Scientist: The target is dUTPase from Fructilactobacillus florum.

Target sequence: MEFEKLQTAIINYYRTVDTKQQRAWGTGQHLAAALFDLDLNLADFAKTKRLGGGSTNSGRTAKQAYLEALKTFVLLATLLHWNQQIQLSSTGLAKIQQLPVDDNPKQITLYLAIKNMLLKAYYQHDQDCFQHAWQLFLKWGLVDDGYQPEALVAELLAQVTEKTAQMVNHEGE

Starting minibinder: SEEEIQALIKKAGEVKDSFKGSIALLKEVEAVYKKAPPEDKDFLQLMIDLAFVYVPANKGNDDDDQ

The two are predicted to dock like this:
């Protein structure tokens, strides 16, 4: 699985955006913005789980919203230097995929649990809460929506790499 | 052990909509977690976290015979 390549691609993309936008942000501003973006993307995915079904506000598919949440999850981990807390192992993933599928109302409660754990991780600098949020996030996509981890990583890596290349091609020329 | 983990996964599927069952699952997963080797603790922690999601989500589900 190319997860380490994905992590590198995401931080490279972020640095490219940061440079292009000439941000003068300190570390705390980067962390707060990344947490806000992650929560926004998680809420966007959660919206597809409301009673009666639904799309995201952005017009994205559920998978696309999940991929945006995955991107910002990895970005936030990298900015916090907590990449060890979001590692993927074949054995761990195989066990997660055996867990029961939950219905849409229970998935809304799952979103609330992830949000709570992320806020605790942020305010208390709690690496364990961050890892717990990550594992719940994996269960949510891999089990409740049936996404394949290799496909998620490959699709996101391709998207991020292409976006970075587009920005570099226009940068100083 | 792997047998204990598989039994917990099966129980999670059986009790995911039961308030009392979710509380019992939480206690059982915690007991297995305490004695688990390090390689199993991440997954068992995820099961603890899921049980914590189920408990409040299932509040009121058992009213029919309780």

All structures and binding effects here are predictions, and experiments might show otherwise.

What happens with the binder edits Lys16 to Ile, Leu46 to Ile and Ala57 to Ile?

Colleague: Computed binding goes down sharply. Originally, loop residue Lys16 meets the target's Pro100 and Lys106. On helix 3, Leu46 nestles among target Ile96, Leu99, Gln135 and Leu136, while Ala57 touches target Thr109. The edited binder cannot be placed reliably, so no single edit can be blamed. The start remains the running best.

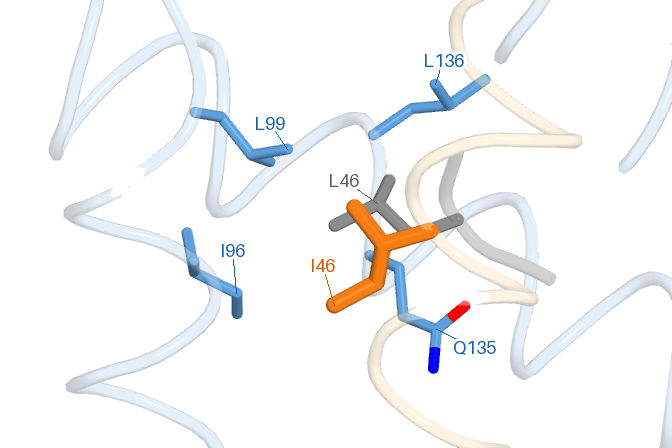
Leu46 to Ile beside target Ile96, Leu99, Gln135 and Leu136, with the old side chain gray, the new one orange and target residues blue. In every panel, a dashed line is a polar contact in that particular model; some don't hold up in repeat predictions, and the text doesn't count them.

Scientist: How about Lys11 to Arg, Tyr33 to His and Phe52 to Ala?

Colleague: That design comes out ahead in the prediction and becomes the running best. These positions, one on each helix, make no lasting contact with the target before or after, so contacts don't explain the gain.

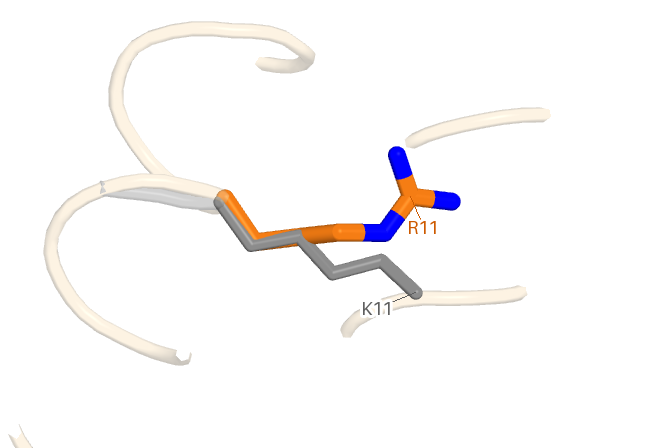
Lys11 to Arg, with no target residue near enough to draw.

Scientist: And Leu46 to Phe alone?

Colleague: Predicted affinity falls steeply, so leucine stays. The ring reaches target Lys139 but gives up Ile96. Despite some new contacts elsewhere, binder Asp40 loses its salt bridge to target Lys95, and binder Asp42 its hydrogen bond to target Gln131. The bulkier side chain probably shifts how helix 3 sits.

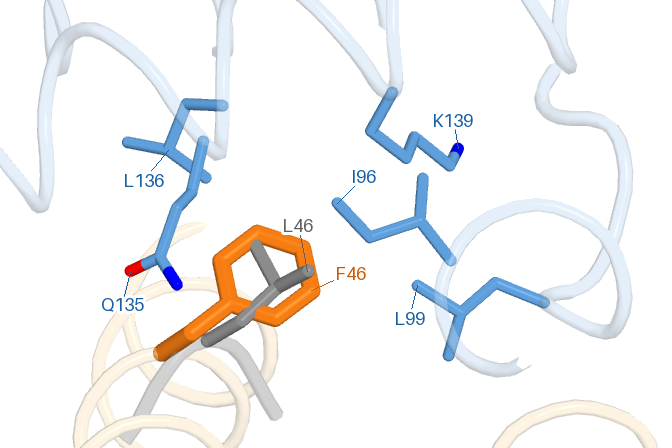
Leu46 to Phe among target Ile96, Leu99, Gln135, Leu136 and Lys139.

Scientist: What do Val29 to Ala and Leu46 to Thr do?

Colleague: The modelled interface improves, and both edits carry forward. Of leucine's target partners, threonine keeps only Gln135, while position 29, on helix 2, stays out of the interface. A small polar side chain may suit that glutamine, but either edit could be responsible.

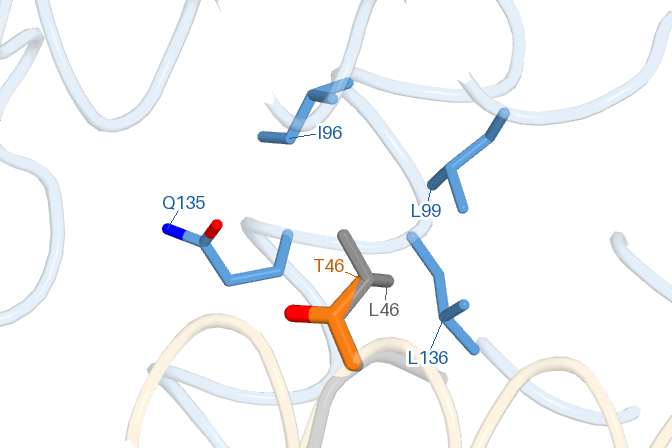
Leu46 to Thr with target Ile96, Leu99, Gln135 and Leu136.

Scientist: What about Ile9 to Asn with Tyr54 to Glu?

Colleague: Computed binding goes far down, leaving no dependable pose. In the running best, Ile9 on helix 1 rests against target Gln98, and Tyr54 on helix 3 lies against target Lys106 and hydrogen-bonds to Asp102. Glutamate might be repelled by that aspartate, though its effect isn't isolated.

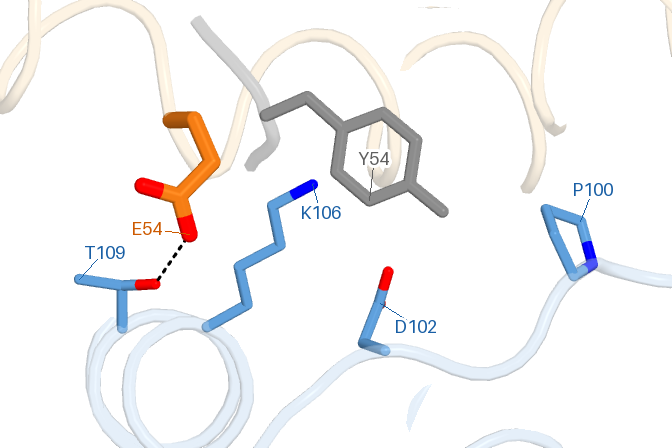
Tyr54 to Glu near target Pro100, Asp102, Lys106 and Thr109.

Scientist: And Gln6 to Lys, Asp49 to Tyr and Val53 to Gly?

Colleague: This design lands far behind in the prediction, with its placement uncertain. Beforehand, Gln6 hydrogen-bonds to target Gln98, Asp49 lies against target Met117 and Leu136, and Val53 covers target Thr109 and Leu110. Glycine removes that cover and may loosen the helix, while tyrosine could crowd its neighbours.

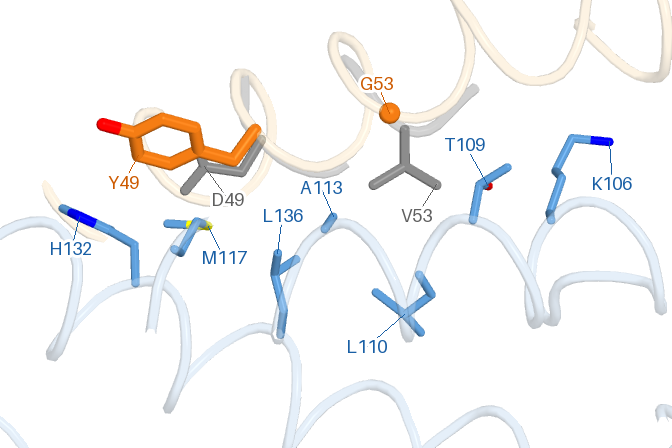
Asp49 to Tyr and Val53 to Gly, with target residues including Thr109, Leu110, Met117 and Leu136.

Scientist: How do Asp42 to Tyr, Asp49 to Asn and Pro56 to Ser fare?

Colleague: Predicted affinity is about level, so the running best stands. Tyr42 leans on target Gln131 instead of hydrogen-bonding to it. Both its backbone and the binder's Asn49 hydrogen-bond to target Gln135, and Ser56, like proline, only grazes target Thr109. The added contacts bring no net benefit.

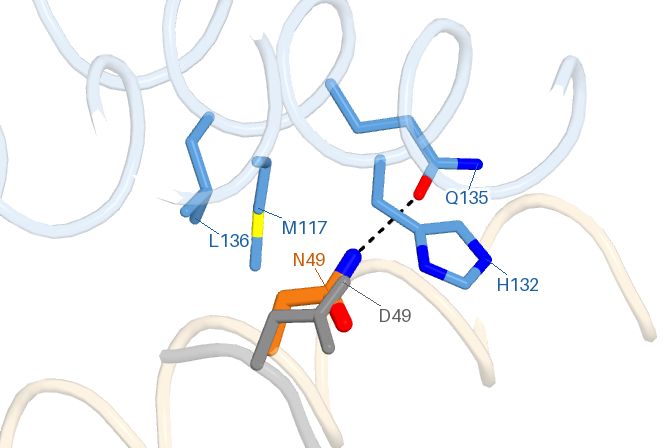
Asp49 to Asn beside target Met117, His132, Gln135 and Leu136.

Scientist: What about Pro56 to Ile?

Colleague: Predicted affinity rises, making this the running best. Isoleucine on helix 3 settles against target Thr109, which proline hardly reaches. Removing proline might help the helix, but serine brought no gain alongside its companion edits, so the larger nonpolar side chain seems the likelier reason.

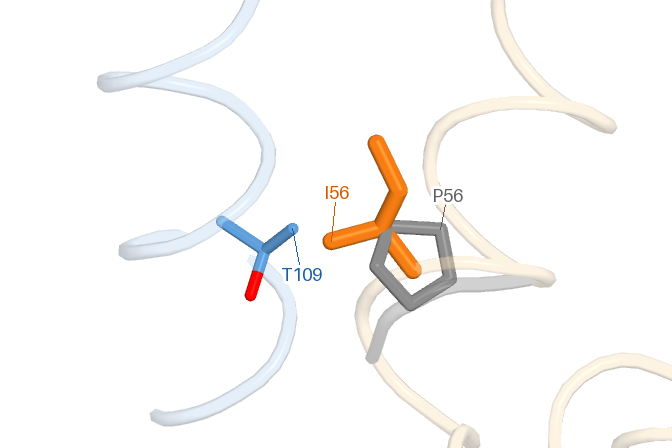
Pro56 to Ile beside target Thr109.

Scientist: And Phe19 to His?

Colleague: Computed binding holds steady, and the edit isn't kept. Neither ring at this helix 2 position engages the target consistently.

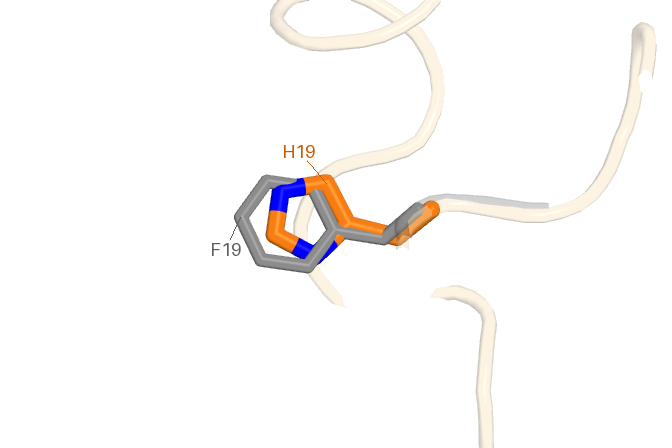
Phe19 to His, with no target residue within drawing range.

Scientist: What comes of Glu3 to Ala with Asn61 to Lys?

Colleague: The design roughly ties in the prediction and isn't adopted. Position 3, on helix 1, has no regular target partner. Lys61, in a loop, brings a positive charge near target Lys106, with no evident net cost.

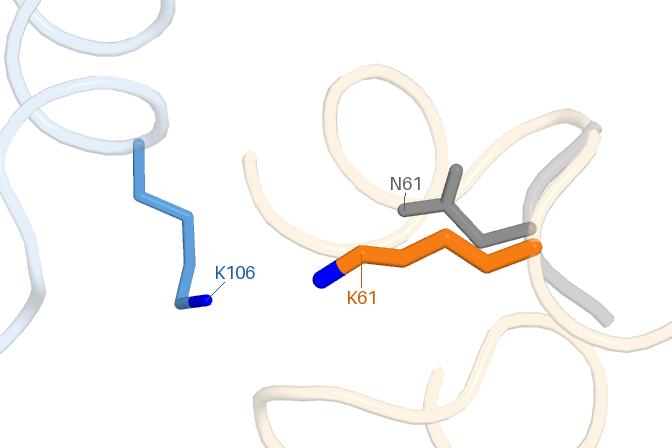
Asn61 to Lys near target Lys106.

Scientist: Suppose Phe19 to His comes with Glu30 to Gln?

Colleague: The modelled interface is about as good as before, and neither edit carries forward. Both helix 2 positions remain outside the contact surface.

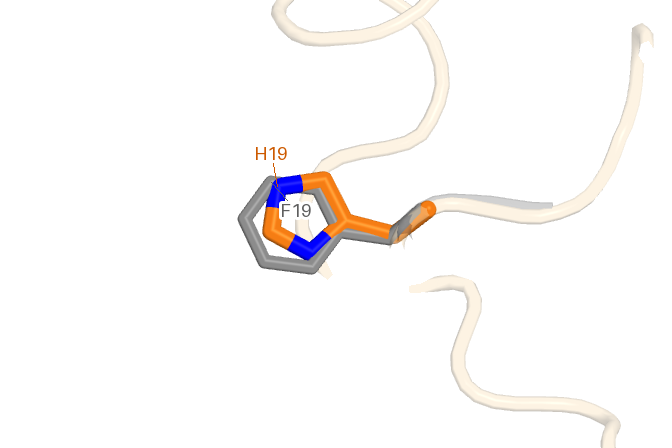
Phe19 to His, with no target residue close enough to show.

Scientist: How about Phe43 to Trp and Tyr54 to Pro?

Colleague: The modelled interface deteriorates badly, and no trustworthy pose emerges. Phe43 normally sits against target Lys95 and Leu99, where tryptophan may be too large. Proline removes the tyrosine hydroxyl that can bond to target Asp102, and could distort helix 3. Either might account for the loss.

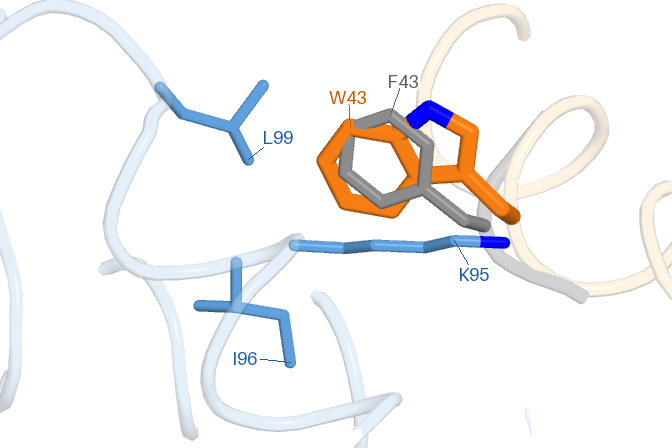
Phe43 to Trp with target Lys95, Ile96 and Leu99.

Scientist: And Asp40 to Gly, Asp49 to Ser and Leu50 to Met?

Colleague: Predicted affinity falls a long way. Gly40 forfeits the salt bridge to target Lys95, and Ser49 keeps target Leu136 but loses Met117. Met50 trades target Leu99 for Leu136 while retaining Lys139. Losing a charge pair and nonpolar contact along the same helix plausibly adds up.

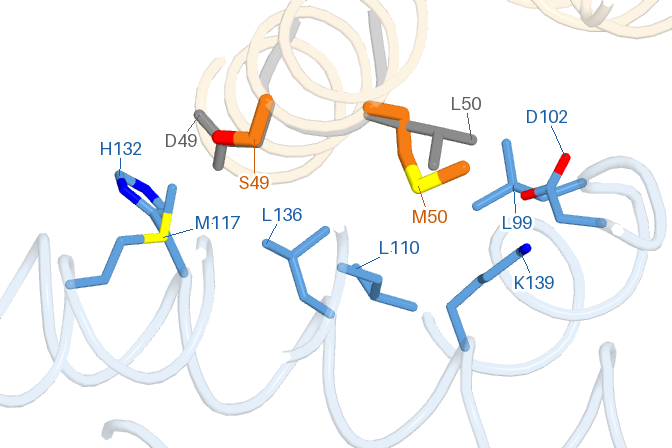
Leu50 to Met and Asp49 to Ser, with target residues including Leu99, Met117, Leu136 and Lys139.

Scientist: What happens with Ile9 to Met, Ala12 to Glu and Asp49 to Gly?

Colleague: Computed binding goes down heavily, and the new contacts are too uncertain to read. In the running best, Ile9 and Ala12 meet target Gln98 and Pro100, respectively. A long, charged glutamate may fit poorly against that proline, and Gly49 has no side chain to offer target Met117 and Leu136.

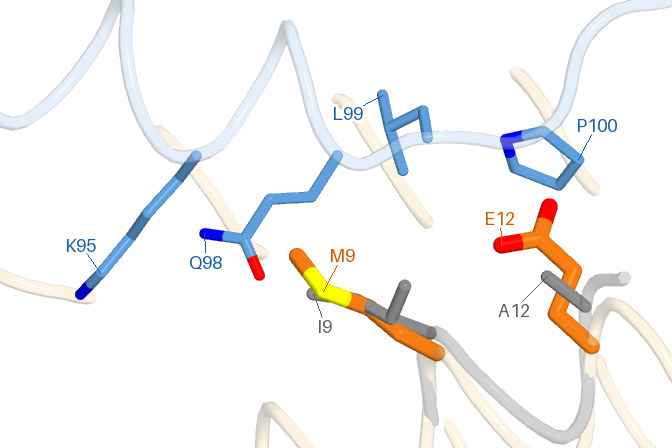
Ile9 to Met and Ala12 to Glu, laid onto the earlier design's pose beside target Lys95, Gln98, Leu99 and Pro100.

Scientist: And Phe19 to His with Glu28 to Asp?

Colleague: Predicted affinity hardly moves, leaving the running best in place. Neither helix 2 position has a stable target partner, before or after.

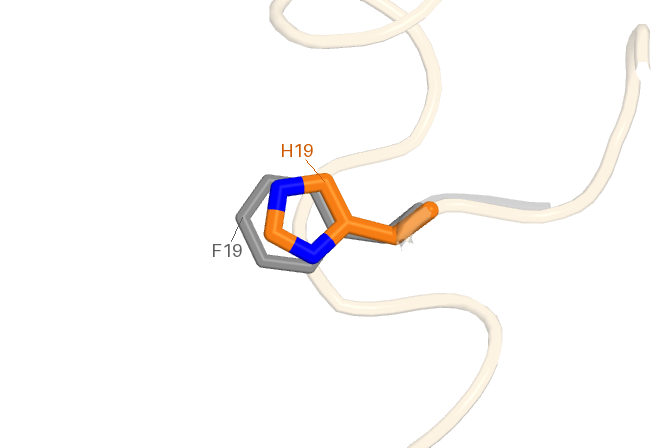
Phe19 to His, without any target residue near enough to appear.

Scientist: What do Asp17 to Trp, Asp40 to Gln and Ala57 to Gln do?

Colleague: They come out far behind in the prediction. Loop residue 17 exchanges its salt bridge to target Lys106 for contact with Asn104 and Pro105, and position 40 loses its bridge to target Lys95. Gln57 gains hydrogen bonds to target Asp102, Lys106 and Thr109, but binder Tyr54 and Lys16 lose theirs. The new bonds apparently cannot replace the old network.

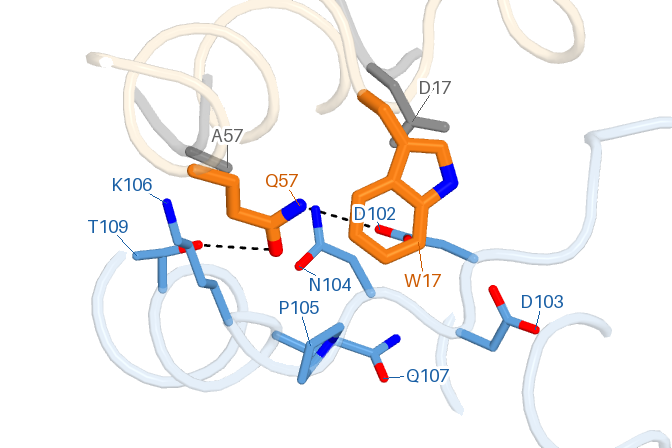
Ala57 to Gln and Asp17 to Trp, with target residues including Asp102, Asn104, Pro105, Lys106 and Thr109.

Scientist: How about His33 to Tyr, Thr46 to Leu and Asp49 to Asn?

Colleague: Computed binding is essentially unchanged, so none is kept. Leu46 regains target Ile96, Leu99 and Leu136, Asn49 holds on to target Met117 and Leu136, and Tyr33 stays out of the interface. That cautions against crediting threonine alone for the earlier gain.

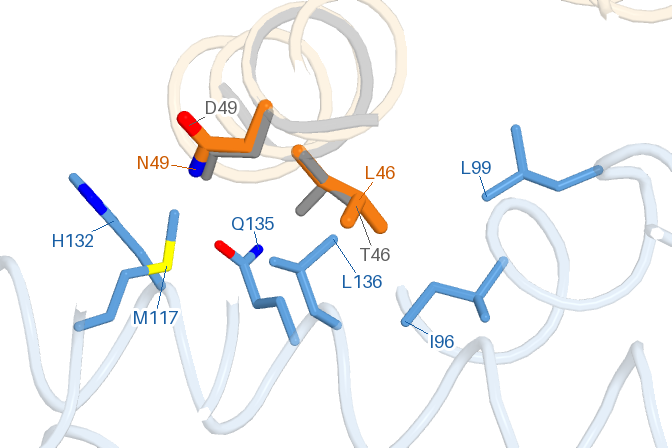
Thr46 to Leu and Asp49 to Asn, with target Ile96, Leu99, Met117, His132, Gln135 and Leu136.

Scientist: And Asn61 to Lys by itself?

Colleague: It comes out about even in the prediction and isn't retained. The lysine again approaches target Lys106, where asparagine has no firm contact. Perhaps the loop is mobile enough to ease the repulsion.

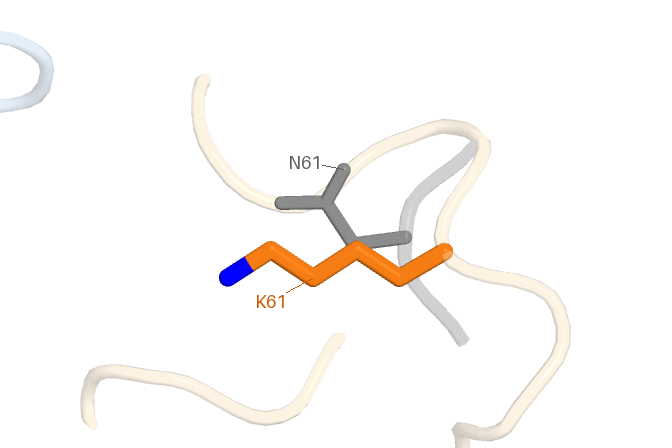
Asn61 to Lys, with no target residue close enough to be drawn.

Scientist: Which design is best overall?

Colleague: The one combining Lys11 to Arg, Val29 to Ala, Tyr33 to His, Leu46 to Thr, Phe52 to Ala and Pro56 to Ile. It comes out far ahead of the start in the prediction, with a confidently modelled interface.

Its sequence: SEEEIQALIKRAGEVKDSFKGSIALLKEAEAVHKKAPPEDKDFLQTMIDLAAVYVIANKGNDDDDQ

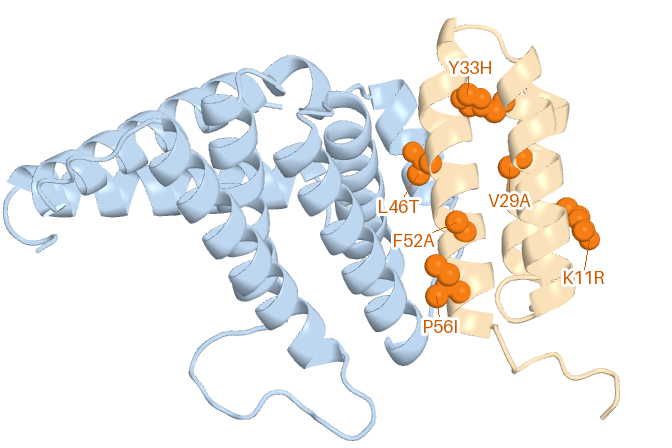
The whole final complex, with the target pale blue, the binder pale orange and side chains that differ from the start as orange spheres.

Scientist: So what does this target want from a binder?

Colleague: The predictions favor a largely nonpolar face on helix 3: Phe43, Met47 and Leu50 around target Leu99, and Val53, Ile56 and Ala57 around target Thr109. Ile56 is the only gain traced to a single edit. On helix 1, Gln6 and Ile9 meet target Gln98, and a small Ala12 fits against target Pro100.

They also favor keeping the polar anchors: acidic Glu2 and Asp40 for target Lys95, Asp17 for target Lys106, and Tyr54's hydrogen bond to target Asp102. Support for these comes from modelled contacts and combined edits, so their individual worth is uncertain.

Binder position 46 accepts threonine or leucine, but phenylalanine is best avoided. Position 49 accepts aspartate or asparagine, suggesting that shape matters more than charge there. Designs that strip the salt bridges, or put glycine or proline on the contact face of helix 3, fare much worse in the predictions, even when some form new contacts.